Review of minibinder variants against YgiN

The target was the quinol monooxygenase YgiN from Seleniivibrio.

Target sequence: MFIIHVKATLKEGYAEKFLNGLLNVRPDVLKEDGCREYTITILGDQVFCFEIWESDAHLDAHMKQPYMVEFFEKSKDWHEKDIEIKKYEVAQ

Starting minibinder: SKEERLAESTREFYEDFAAERRRVEREYRKAVASGAPEGKIRKILAARAAVDRQIKFMLKLYAEAGADVEEYERQQ

The two are predicted to dock like this:
């Protein structure tokens, strides 16, 4: 089990679009096997996602979900800089 | 060791989120000082509350996994 913390810095005018895109998929993400937490927050031009996954395999399956693939493709040009991702191990 | 990795992960999480808490607090102070609209201030306060909830939730989870979290809990 581990925590993922995502920090996205969006181009001017795209932070709320990015937030709303994540909020739109959140109900489906919360139903995914191994998802314990999926919370999105916003401050200024930054959007944060706080995630808890039971295993690397569950996270891998999440990244391959059609709605995630579609959203990442749709939003690929909205970022001001590369997405920052940190992983914190809690239990193996 | 497993205990060393858990202690390191607990410390890294806490230090990163405490820094984020301080950053959000600076945004709050700047918004107040500049006379920002109430709606903007409310959004910053919501972000601050979310960071506080995330810290508390994760310290509980690390404690359940066997980490010593007392030092961090005293700072909350």
């Amino acid at each position: 089990m581990f925590i993922i913390h995502v920090k996205a810095t969006l181009k001017e005018g795209y932070a709320e679009k990015f937030l709303n895109g994540l909020l739109n998929v959140r109900p489906d993400v919360l139903k995914e096997d191994g998802c314990r937490e999926y919370t999105i927050t916003i401050l200024g031009d930054q959007v944060f996602c706080f995630e808890i996954w039971e295993s690397d395999a569950h996270l891998d399956a999440h990244m391959k979900q059609p709605y995630m693939v579609e959203f990442f493709e749709k939003s690929k040009d909205w970022h001001e800089k590369d997405i920052e991702i940190k992983k914190y191990e809690v239990a193996q | 060791s497993k205990e060393e990795r858990l202690a390191e992960s607990t410390r890294e999480f806490y230090e990163d989120f405490a820094a984020e808490r301080r950053r959000v607090e600076r945004e709050y102070r700047k918004a107040v000082a500049s006379g920002a609209p109430e709606g903007k201030i409310r959004k910053i306060l919501a972000a601050r509350a979310a960071v506080d909830r995330q810290i508390k939730f994760m310290l509980k989870l690390y404690a359940e996994a066997g980490a010593d979290v007392e030092e961090y809990e005293r700072q909350q």

All structures and changes in binding described here were computed, and none was checked by experiment.

Following the first step, Glu12Arg with Glu20Trp in the binder, predicted binding was enhanced. Arg12 kept the glutamate's contact with target Tyr88 and added a hydrogen bond to the backbone of target Lys87. Glu20 had only grazed target Phe48, whereas Trp20 lay against target His5, Leu43 and Phe48, a largely nonpolar patch that probably suited it better than a carboxylate. Either mutation could have supplied the gain, and both entered the working design.

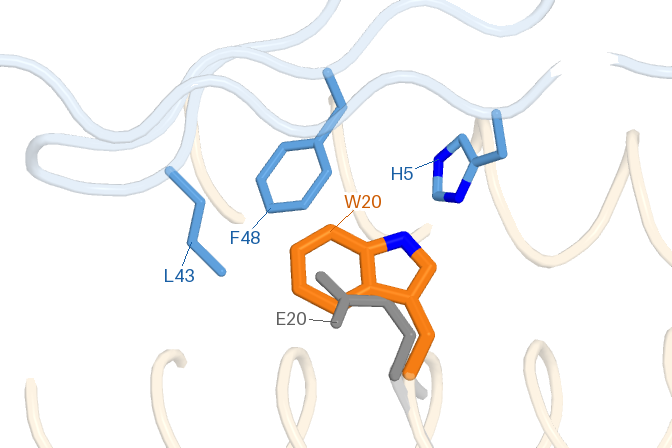
Glu20Trp beside target His5, Leu43 and Phe48, with the old side chain gray, the new one orange and target residues blue. Each close-up shows one of several predicted models, with close polar atoms joined by dashes; only those that persist from model to model count as bonds in the text.

When Asp16Tyr and Trp20Ile were made, the binder was predicted to bind far worse. Asp16 had formed a salt bridge with target Lys86 and a hydrogen bond with target Tyr88. The variant could not be placed reliably on the target, so its contacts were unknown. Tyrosine could not have kept the salt bridge, but that cost was inseparable from the replacement of Trp20.

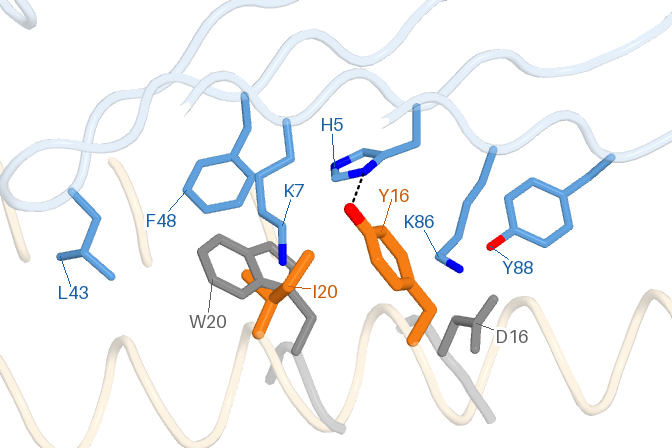
Asp16Tyr and Trp20Ile with target His5, Lys7, Leu43, Phe48, Lys86 and Tyr88.

Judged against the working design, Lys2Ile with Glu27Val left modelled binding about the same, and the pair was not kept. Position 2 gave up a marginal contact with target Gln92, while Val27 rested on target Leu43 as the glutamate had. That contact apparently needed no charge.

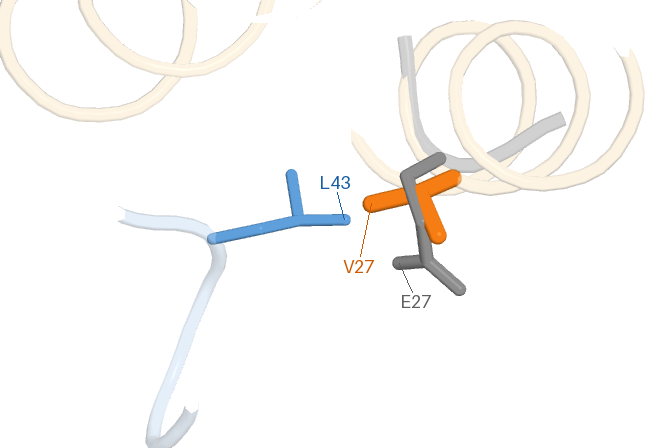
Glu27Val next to target Leu43.

After Leu6Glu and Gln54Met, computed binding was greatly reduced. Leu6 had lacked a stable partner, while Glu6 met target Ala91 and hydrogen-bonded to its backbone. Met54 kept the glutamine's contact with target Phe50 and also reached target Thr39. These added contacts did not explain the loss.

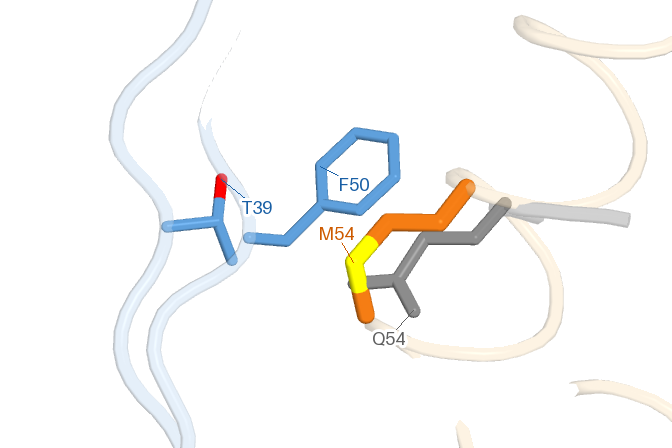
Gln54Met with target Thr39 and Phe50.

With Arg23His, the binder was expected to bind about equally well, and the working design kept arginine. Arg23 had hydrogen-bonded to target Gln46 while sitting near the positive charge of target Lys7. His23 did neither and only brushed target Leu43, so relief from repulsion may have offset the lost bond.

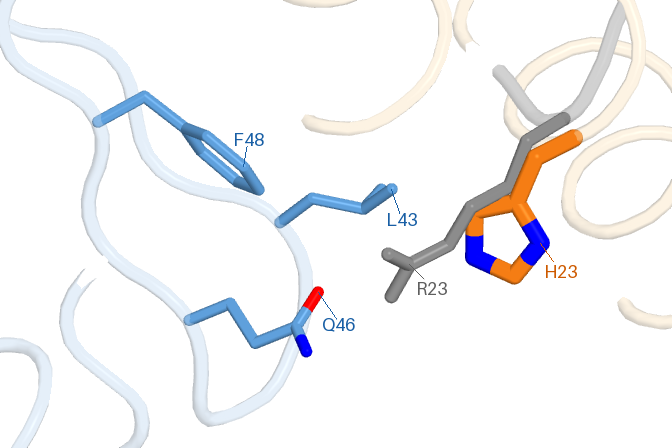
Arg23His near target Leu43, Gln46 and Phe48.

Relative to the working design, Lys2Leu, Lys43Ile, Gln54Arg and Tyr62Asn together diminished predicted binding. Ile43 lost the lysine's salt bridge to target Glu16. Asn62 lost both the tyrosine's hydrogen bond to the backbone of target Glu89 and its contact with target Val90. Leu2 stayed peripheral, and Arg54 touched target Thr39 as well as Phe50. The missing salt bridge and nonpolar contact were plausible causes, though neither was isolated.

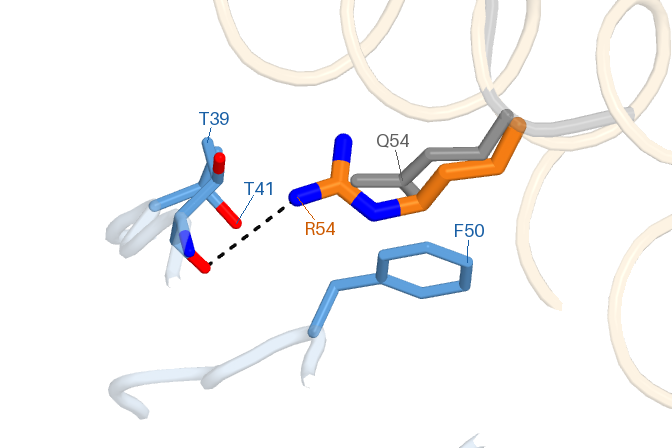
Gln54Arg with target Thr39, Thr41 and Phe50.

Following Ser9Glu, modelled binding was essentially unaltered, and serine was retained. Glu9 preserved the hydrogen bond to the backbone of target Glu89 and also leaned on that residue, while binder Phe13 lost contact with target Ile3. Either polar side chain seemed able to serve this part of the target's strand.

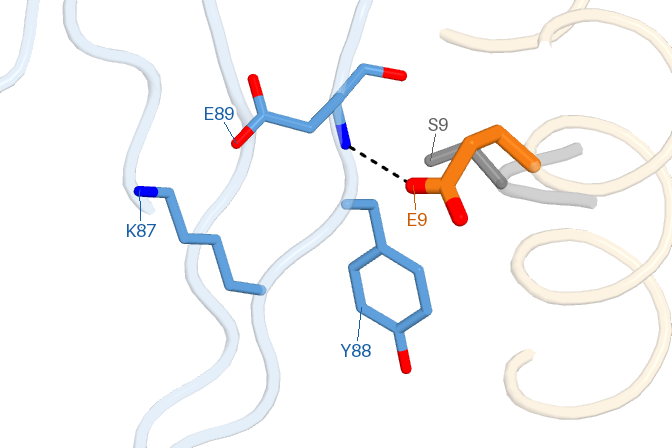
Ser9Glu alongside target Lys87, Tyr88 and Glu89.

When Glu27His was made, the binder was predicted to bind worse. Histidine lay on target Leu43 just as glutamate had, so the contacts offered no clear reason. Since valine had been tolerated, the rigid ring may have fitted poorly.

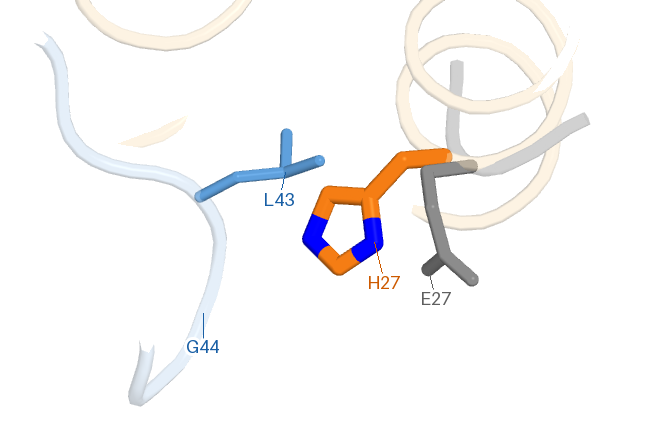
Glu27His with target Leu43 and Gly44.

Compared with the working design, Glu27Trp sharply diminished computed binding. Trp27 kept the contact with target Leu43 and extended to target Gly44. The trend from valine through histidine to tryptophan suggested limited room for rings here, with the larger one costing more.

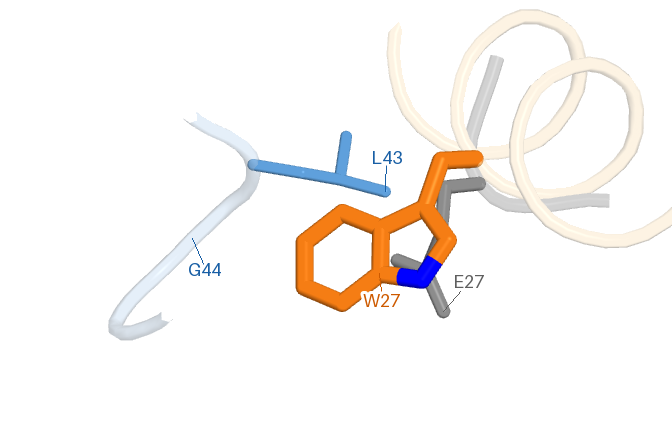
Glu27Trp with target Leu43 and Gly44.

After Phe57Ile, on the binder's second helix, predicted binding was enhanced. Phe57 had rested on target Ile52, whereas Ile57 sat against target Phe50. Elsewhere, binder Tyr62 gained packing against target Glu89, while binder Phe13 and Lys43 lost it against target Ile3 and Ile42, respectively. The smaller, branched side chain may have seated the helix more comfortably on the target's strands. Ile57 joined the working design.

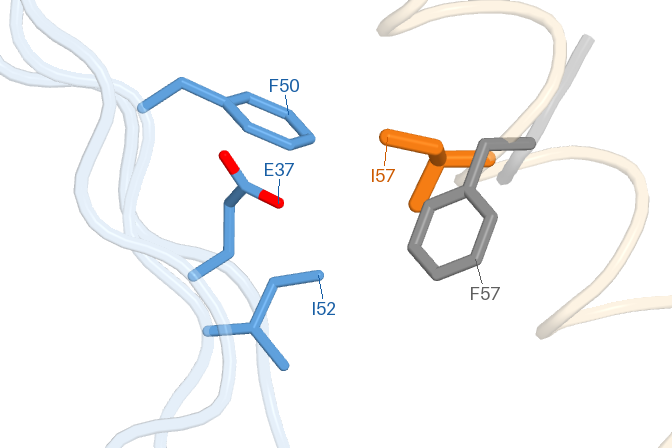
Phe57Ile among target Glu37, Phe50 and Ile52.

With Arg23Gln and Ile44Leu, the binder was expected to bind worse. Gln23 lost the hydrogen bond to target Gln46, and Leu44 only skimmed target Leu43, where isoleucine had made firm contact. Because His23 had shed the same bond without evident cost, looser packing at position 44 was a possible cause, although this step did not separate the two mutations.

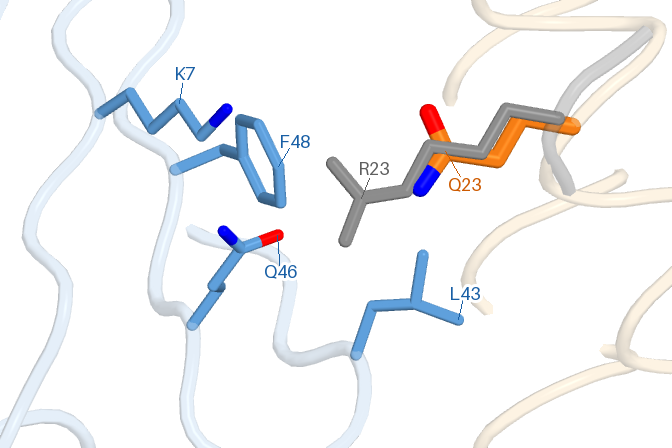
Arg23Gln near target Lys7, Leu43, Gln46 and Phe48.

Judged against the working design, Ile44Leu, Ala47Met, Arg53Tyr and Tyr62Phe diminished modelled binding. This time Leu44 held its contact with target Leu43. Met47 spread across target Thr41, Ile42, Leu43 and Phe48, a surface alanine had hardly reached, and Tyr53 lost the arginine's faint contacts with target Glu37 and Thr39. Phe62 touched target Ile3 and Val90 but lacked the hydroxyl that had bonded to target Glu89. This mix of gains and losses pointed to no single cause.

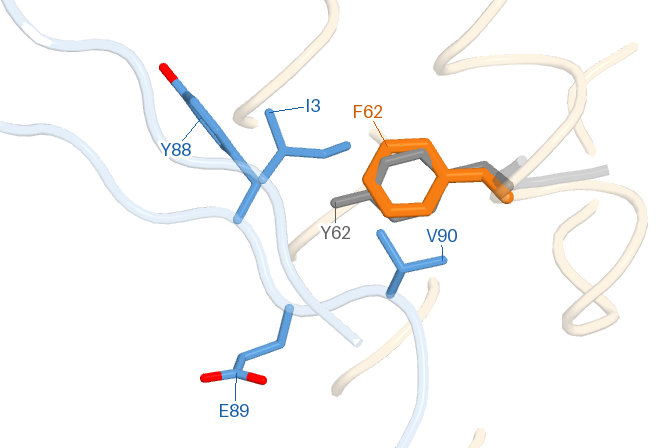
Tyr62Phe with target Ile3, Tyr88, Glu89 and Val90.

Following Arg12Leu, Phe17Asn, Lys43Arg and Tyr62Ile, computed binding fell steeply. Phe17 had nestled among target His5, Phe50 and Tyr88, while Asn17 scarcely reached His5. Leu12 lost the hydrogen bond to the backbone of target Lys87, and Ile62 had no lasting target contact. Arg43 preserved the salt bridge to target Glu16. Putting a small polar residue into an aromatic cluster was probably costly, but the other mutations could have contributed.

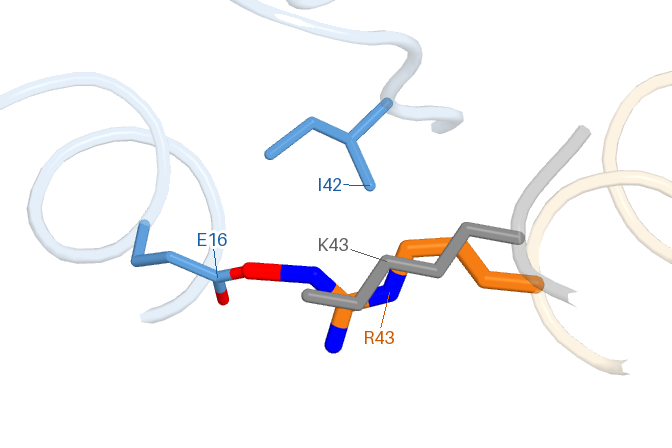
Lys43Arg beside target Glu16 and Ile42.

When Trp20Leu, Lys40Glu, Met58Gly and Tyr62Leu were made, the binder was predicted to bind better, and all four were carried forward. Of their predecessors' contacts, Leu20 kept only target Phe48 and Leu62 only target Val90. Gly58 gave up nearly all of the methionine's contact with target Ile3, Phe50 and Tyr88, and position 40 had no stable partner before or after. However, binder Leu6, Phe13 and Asp16 gained packing against target Val90, Ile3 and Lys86, respectively. Reduced bulk may have let the first helix settle more closely, though no one mutation could be credited.

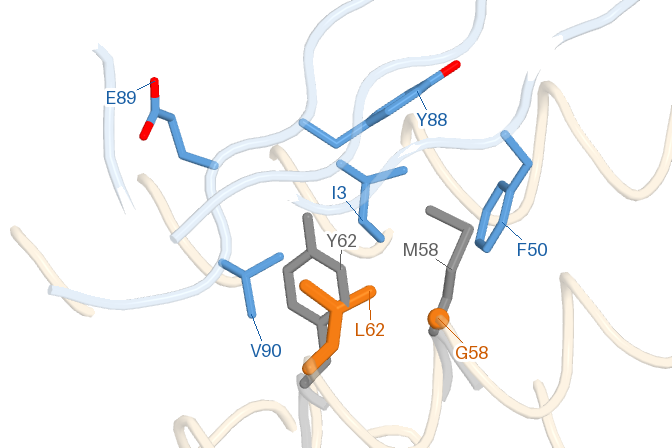
Tyr62Leu and Met58Gly with target Ile3, Phe50, Tyr88, Glu89 and Val90.

Set against the working design, Ser9Leu, Arg12Ile, Val24Tyr and Lys43Asn greatly diminished expected binding. Leu9 touched target Tyr88 and Val90, and Tyr24 covered target Leu43 and Phe48, where valine had made little contact. But positions 9 and 12 lost their hydrogen bonds to the target backbone at Glu89 and Lys87, and Asn43 lost the salt bridge to target Glu16. The new packing apparently did not make up for these polar interactions.

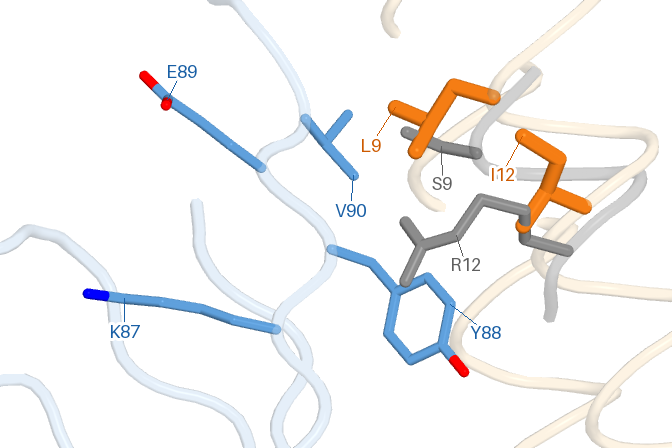
Ser9Leu and Arg12Ile along target Lys87, Tyr88, Glu89 and Val90.

After Arg12Asp and Phe13Pro, predicted binding was much reduced. Asp12 lost the bond to target Lys87 and only grazed target Tyr88. Pro13 touched target Tyr88 but no longer reached Ile3 or Phe50, and binder Ser9 lost its bond to target Glu89. Proline lacks the backbone hydrogen needed for helical bonding, so it may also have distorted the first helix.

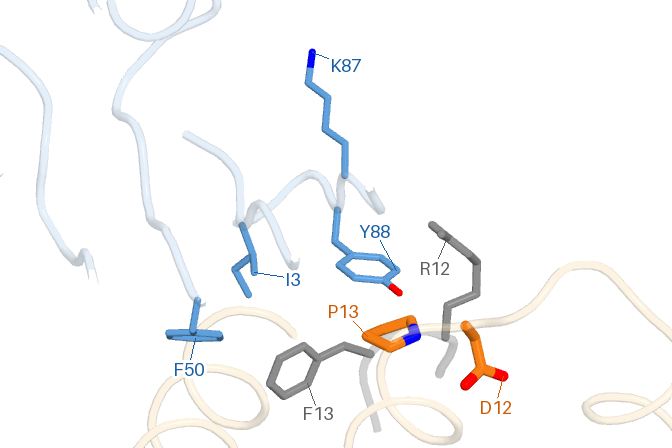
Phe13Pro and Arg12Asp with target Ile3, Phe50, Lys87 and Tyr88.

The best design overall came from the fourteenth step and was predicted to bind far better than the start, with a confidently modelled interface. Relative to the start, it carried Glu12Arg, Glu20Leu, Lys40Glu, Phe57Ile, Met58Gly and Tyr62Leu.

Final sequence: SKEERLAESTRRFYEDFAALRRRVEREYRKAVASGAPEGEIRKILAARAAVDRQIKIGLKLLAEAGADVEEYERQQ

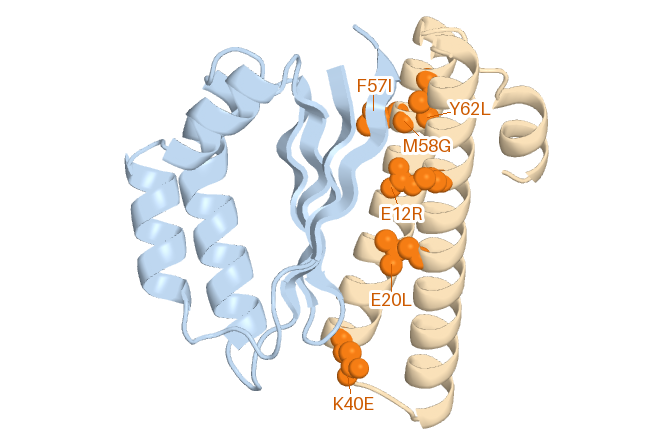
The whole final complex, with the target pale blue, the binder pale orange and side chains that differ from the start as orange spheres.

Overall, the predictions favored a nonpolar binder face laid across the target's strands. Binder Phe13 and Phe17 supplied aromatic packing against target Phe50 and Tyr88. Around them, medium-sized aliphatic side chains served well: Leu20 on target Phe48, Ile44 on target Leu43, Ile57 on target Phe50, and Leu6, Leu61 and Leu62 on target Val90. Only at position 57 was a gain traced to a single mutation.

The favored designs also held polar anchors, with Ser9 and Arg12 hydrogen-bonding to the target backbone, Asp16 pairing with target Lys86, and Lys43 pairing with target Glu16. The predictions argued against histidine or tryptophan at binder position 27 and, on the less direct evidence of combined mutations, against stripping those anchors, placing a small polar residue at position 17 or putting proline in the first helix. Extra bulk and added contacts were not in themselves a reliable route to stronger predicted binding.